Antibody Fv variants against Dictyostelium PSF1

The binder, an antibody Fv, covers two helical stretches, the loop between them and a loop near the N-terminus of probable DNA replication complex GINS protein PSF1 (gins1) from Dictyostelium discoideum. The binding outcomes given here are computed from structures that are themselves predicted, and nothing is measured.

Target sequence: MFTKTAIELIKELRGTDSIPHYNDTSIKATIDEMIALYEDLIKTITEHKEQKKEPFYLQHAITFHNSINRDKRCILAYLNERLNRIKEYRWSSGQSLLPDQLKERLSQNEIQFFSEYDKILTEYNSKVGLDLTIDPQPPKELYIEVRVIKELGEVVLNSGCTVNLNLNTTHFLKRSDITNLVKNGSLEHII

Starting design: VH: QVQLVQSGAEVKKPGASVKVSCKAFGYTFTGYYMHWVRQAPGQGLEWVGWIYPNSGGTKYAQKFQGRVTMTRDTSISTAYMELSRLRSDDTAVYYCARVVDSYKNRGFYFDYWGQGTMVTVSS VL: DIQMTQSPSSVSASVGDRVTIACRASQSIGNALNWYQQRPGKAPQLLIYKASSLESGVPSRFSGSGSGTDFTLTINSLQPEDFATYYCQQLYYYPWTFGGGTKLEIK

In silico complex, binder last:
């Protein structure tokens, strides 16, 4: 069955709140599968074009093509999520330190990414005269989707905007404007 | 509910080996590093090393390099630490401990410890 | 290896006293320092992580401060259950190392 190794990469990330060890072996195996699928696709196209029409030729080609694309998407999603977790770690730690236990889990490119990301944050904090990571969480989302649980009617937000928060309606609102309403149960964050 | 249950106390002679087990309950065993820490009677804590159950990768403190082997069996969620060529100064309580290492806001620390396994090395 | 020097090695104090325990690292470790409490016959338990963050369920009379090389654990208004041994631990460089411990005894 194609793409099994690629799917397990994604499952590894979803199974933990940590940054797991960079899975070089499964990435290489997935790339090897993509190469083999590409060779089979080219062979299928070439044999159809040059000799005789095989039954189900199109189905075979589509299967190879879709499997290659799924493997590619899985690898890109895996790498991107790891980078997002590295960024969030820098915010949550509140400092430029990359301890040995985390460092050994990262690829060399990921270690370099942390270093460059840290430089950007340090330069920005210096220019504004603040450490933006003093509260050790980065802003999760600027805007969130919420459902109105208690009828609030017309509400003036901190930004000066007026919104109608009718029961069971959904809205896409700035988190900073509605934090208290979510905490008190008037709004429910829709994930 | 997270729990680490270790094997029972052992008495060994100098030159022998000991293998201590640590069975994990209540969490995804392969998702967390497992560390081993020892404590000689009346003494402080000493880090021995870790194993990552997903890969089987290990790291040992230099003091134990060449004498310690850490393994695991993921099918029964169990980690093992084997210490060879035992000396009398290896007499200690050996703990397994899980490391919390959430990238979000917690830092790194030992959140759950096994009950400890007393290893006594005497002639 | 990072040497963790803990002082004092023991303290005698009474219920209600304020106690301060110091921990010094041989090199800067940022805020990568934890404090553990160990009661006799028990495994250590986390009190403080990231130098100053209180673990869930730990009483507010415990506090941690410091960064870089010099750290303190402070216990305000000692209670009978606080008589135990306290360890600092650095987690920035392998091998992870502990302080020598501070035994807190009833006076």

Binder residues carry H: for the heavy chain or L: for the light chain, and target residues have no prefix. Numbering runs sequentially along each chain and follows no antibody scheme.

1. H:K104Y replaces a CDR-H3 lysine that only grazes D17, E88 and S92. One would expect this variant to bind about as tightly as the starting design. The tyrosine hydrogen-bonds to D17 and E154, lies against T162, V163 and N164, and pairs its backbone with that of N164. H:F108 loses P99 and L102, and H:W50 loses E104, which may cancel the gain. The lysine stays.

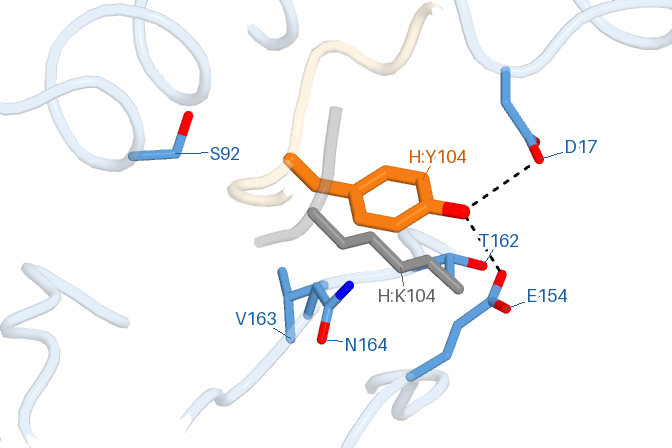
H:K104Y near D17, E154 and T162 to N164, with the old binder laid onto the new pose, the old side chain gray, the new one orange and target residues blue. Throughout, dashed lines are the polar contacts of just the one model drawn; the description keeps to bonds found in a majority of the models.

2. L:A32K changes a CDR-L1 alanine in marginal contact with Q95. The binder bearing it is predicted to stick to the target far worse than the starting design. The lysine cannot be placed reliably, so no contacts explain the drop, though the cost of burying a charge is a possible cause. The substitution is dropped.

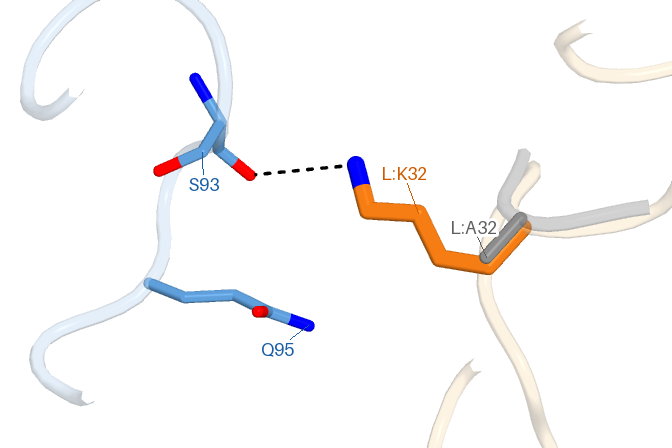
L:A32K beside S93 and Q95, with the old binder superimposed on the new pose.

3. L:A32Y replaces the same alanine at the edge of Q95. If tested, it is expected to come out ahead of the starting design. The tyrosine rests against Y89, Q95, L97 and P99 and hydrogen-bonds to Y89 and the L97 backbone. This partly hydrophobic spot appears to suit a neutral ring with a polar tip better than a small or positively charged side chain. The variant becomes the best design so far.

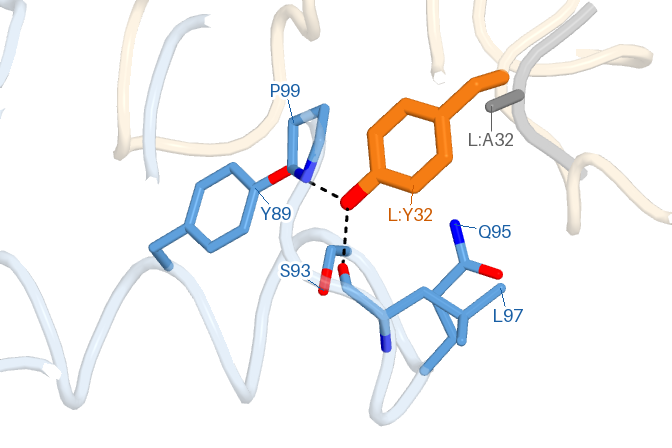
L:A32Y among Y89, S93, Q95, L97 and P99.

4. L:N31T + L:L91W alters a CDR-L1 asparagine that hydrogen-bonds to Q95 and the S93 backbone, and a CDR-L3 leucine that just reaches P99. The variant is predicted to bind about as well as the best design so far. The threonine keeps the Q95 bonds but not the one to S93, while the tryptophan presses on P99. A small loss may balance a small gain, and neither substitution is kept.

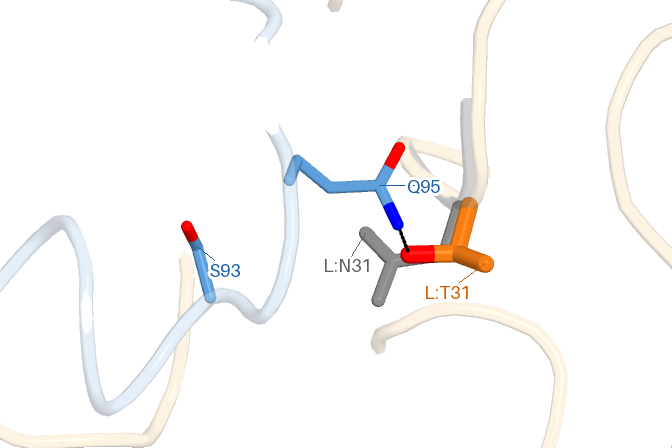
L:N31T beside S93 and Q95, with the old binder overlaid on the new pose.

5. L:Y94Q + L:W96T removes two CDR-L3 aromatics. L:Y94 lies along D100, Q101 and E104, with hydrogen bonds to D100 and E104, and L:W96 leans on Q101. One would expect the variant to bind more weakly than the best design so far. The glutamine preserves the hydrogen bonds but no longer packs against E104, the threonine makes no lasting contact, and the salt bridge from H:K59 to E104 disappears. Lost ring packing is a plausible cause, though the trial does not separate the two positions. Both aromatics stay.

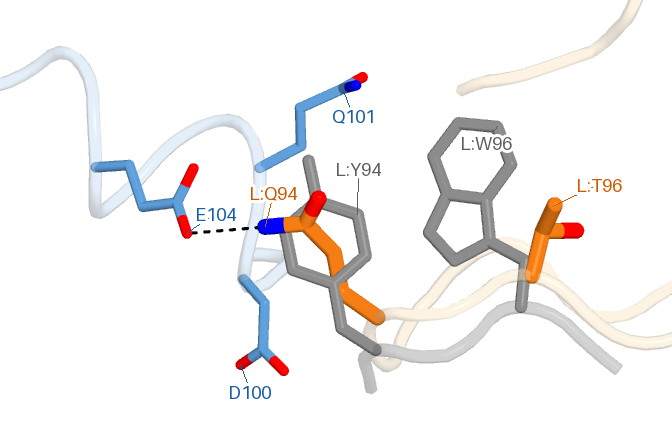
L:Y94Q + L:W96T facing D100, Q101 and E104.

6. L:G30L + L:L91W enlarges a CDR-L1 glycine that skims Q95 and L97, along with the leucine near P99. The binder bearing the pair is predicted to stick worse than the best design so far. L:L30 settles against Q95 and L97 and L:W91 against P99, but L:N31 loses a hydrogen bond to Q95 and L:Y32 loses its packing with L97. The added bulk may disturb CDR-L1, though neither substitution is tried alone. The pair is dropped.

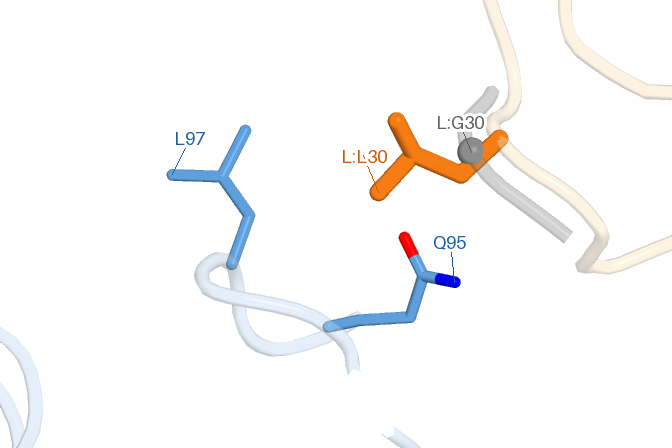
L:G30L next to Q95 and L97.

7. L:L91Y + L:Y93S changes two CDR-L3 residues that brush P99 and D100, respectively. In a test, the pair is expected to finish ahead of the best design so far. The serine hydrogen-bonds to D100, while the new tyrosine still hardly meets P99. A short hydroxyl side chain plausibly suits the D100 carboxylate, but the gain belongs to the pair, and both are carried forward.

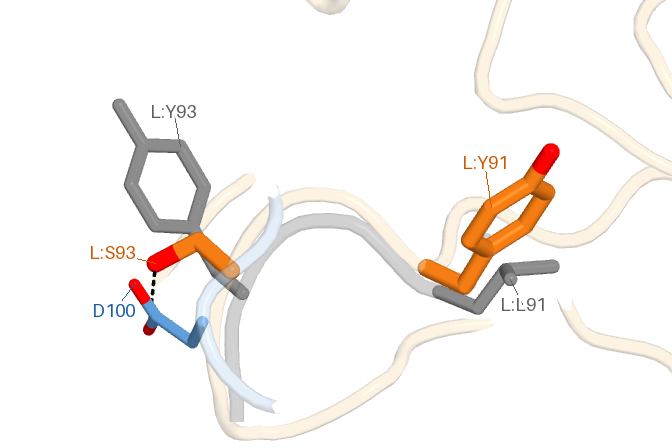
L:L91Y + L:Y93S shown with D100.

8. H:Y103E replaces a CDR-H3 tyrosine that lies against D17, S18, I19, R85 and E88 and makes backbone hydrogen bonds to D17 and S92. The variant is predicted to bind about as avidly as the best design so far. The glutamate touches I19, R85, E88 and Y89 and bonds to the Y89 backbone, but brings its negative charge close to E88. New contacts from H:K104 and H:R106 may help make up for the missing ring. The tyrosine stays.

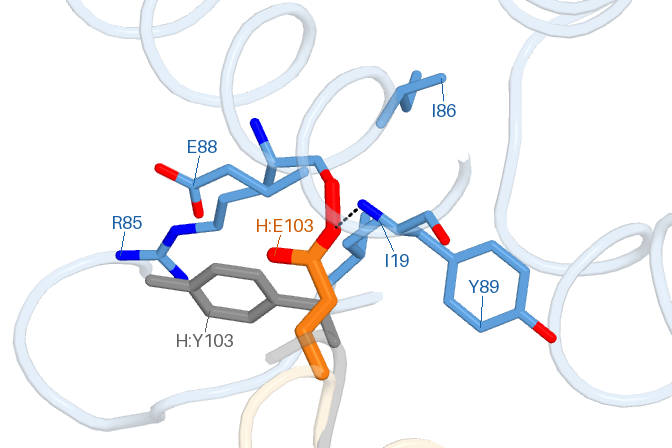
H:Y103E among I19, R85, E88 and Y89, with the old binder laid onto the new pose.

9. H:V99K changes a CDR-H3 valine that has no consistent contact with the target. One would expect this variant to bind about as tightly as the best design so far. The lysine reaches Q101 and hydrogen-bonds to it, but sits near the positive charge of R105. Repulsion may offset the new bond, and the substitution is not kept.

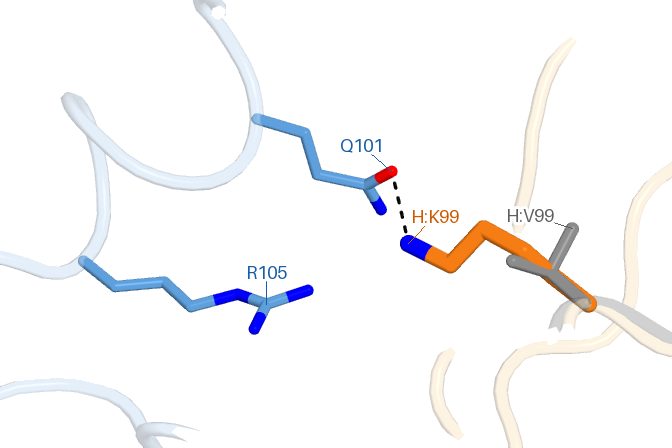
H:V99K near Q101 and R105, with the old binder superimposed on the new pose.

10. H:V99Q replaces the same unengaged valine. The binder bearing it is predicted to stick better than the best design so far. Glutamine also hydrogen-bonds to Q101, and the other contacts are unchanged. Its neutral amide probably supplies the bond without the penalty of a like charge beside R105. It is carried forward.

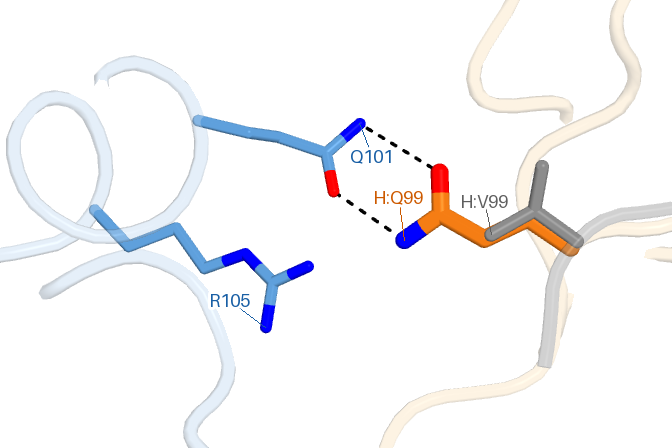
H:V99Q near Q101 and R105.

11. H:R106F replaces a CDR-H3 arginine that never settles on the target. If tested, it is expected to come out level with the best design so far. The phenylalanine covers I19, E88, Y89 and S92, while H:Y103 gives up S18, I19 and R85. The two rings seem to compete for one patch, and the substitution is set aside.

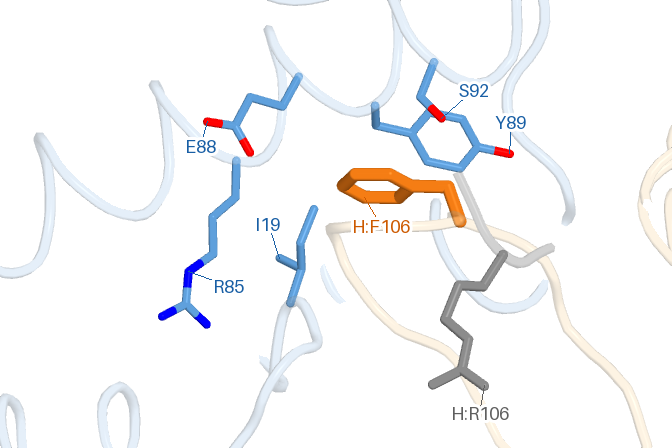
H:R106F among I19, R85, E88, Y89 and S92.

12. H:R106A trims that loose arginine to a methyl group. The variant is predicted to bind more avidly than the best design so far. The alanine tucks against Y89, S92 and S93, H:K104 gains a salt bridge to D17, and L:Y32 regains packing against Y89. A small residue probably lets the loop sit close without displacing H:Y103 as phenylalanine does. It is carried forward.

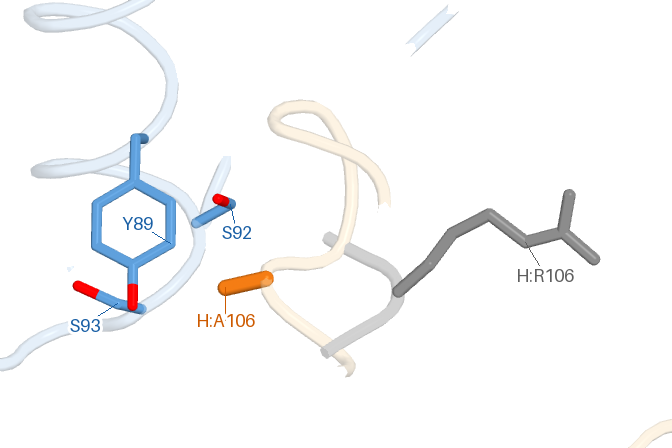
H:R106A beside Y89, S92 and S93, with the old binder overlaid on the new pose.

13. H:H35N changes a CDR-H1 histidine in faint contact with Q101. One would expect binding about as tight as that of the best design so far. The asparagine has no stable partner on the target. H:W50 gains Q101 and H:Y103 gains Y89, while H:Y33 loses R105, so the shifts around it may even out. The histidine stays.

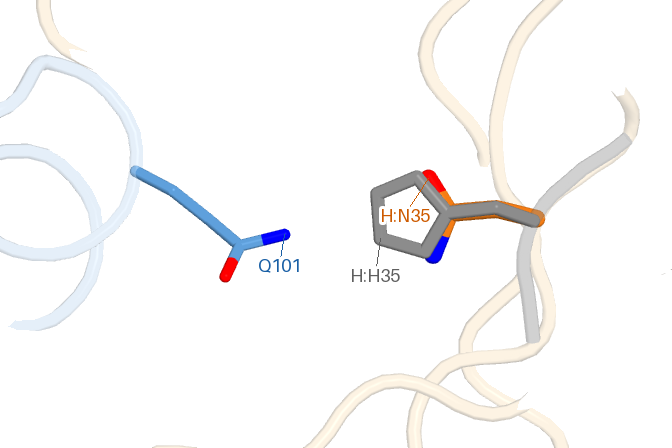
H:H35N shown with Q101.

14. L:Y92N replaces a CDR-L3 tyrosine that lies across L97, L98 and P99 and shares a backbone hydrogen bond with D100. The variant is predicted to bind about as well as the best design so far. Asparagine loses the packing but keeps the backbone bond, and L:N31 and L:Y32 gain hydrogen bonds to Q95. The backbone may matter more than the ring here, or CDR-L1 may compensate. The tyrosine stays.

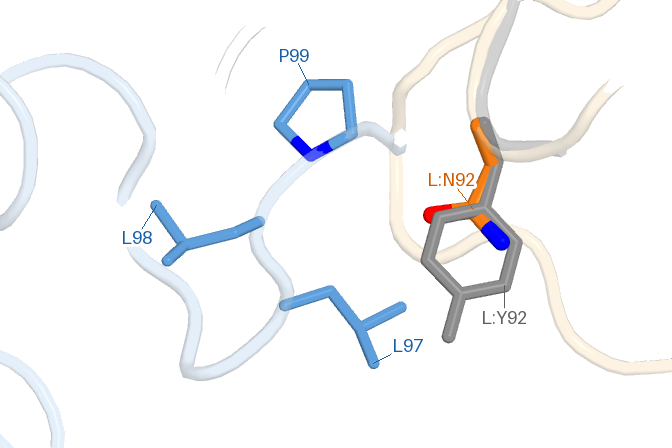
L:Y92N beside L97, L98 and P99, with the old binder laid onto the new pose.

The best design overall carries H:V99Q + H:R106A + L:A32Y + L:L91Y + L:Y93S. It is predicted to bind far better than the starting design, and its interface is modelled with confidence.

Final design: VH: QVQLVQSGAEVKKPGASVKVSCKAFGYTFTGYYMHWVRQAPGQGLEWVGWIYPNSGGTKYAQKFQGRVTMTRDTSISTAYMELSRLRSDDTAVYYCARQVDSYKNAGFYFDYWGQGTMVTVSS VL: DIQMTQSPSSVSASVGDRVTIACRASQSIGNYLNWYQQRPGKAPQLLIYKASSLESGVPSRFSGSGSGTDFTLTINSLQPEDFATYYCQQYYSYPWTFGGGTKLEIK

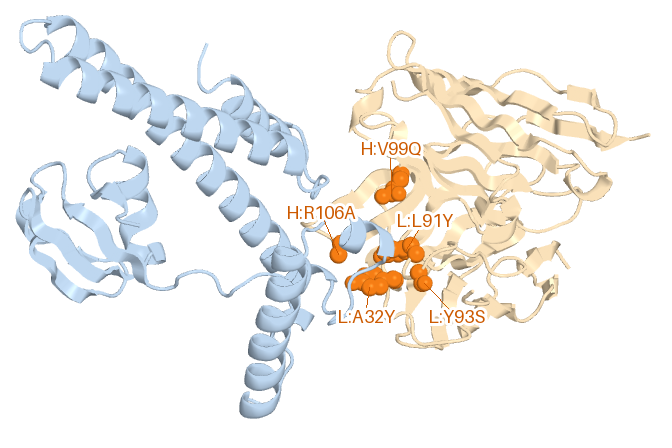
The whole final complex, with the target pale blue, the binder pale orange and the side chains that differ from the start as orange spheres.

On the light chain, the predictions favor a tyrosine at L:32 against Y89, Q95, L97 and P99, with a small polar residue at L:31 bonding to Q95. Along P99 to E104, they favor L:Y91 together with L:S93, and keeping the aromatic pair L:Y94 and L:W96. On the heavy chain, they favor a neutral amide at H:99 for Q101 and a small side chain at H:106 against Y89, S92 and S93. Salt bridges from H:K59 to E104, H:D101 to R105 and H:K104 to D17 complete the modelled site, while H:Y103 and L:Y92 pack broadly but each tolerate a polar replacement. The predictions argue most strongly against lysine at L:32, and also against enlarging L:30 and L:91 together. They show no benefit from a positive charge beside R105, or from CDR-H3 rings that gain contacts at their neighbors' expense.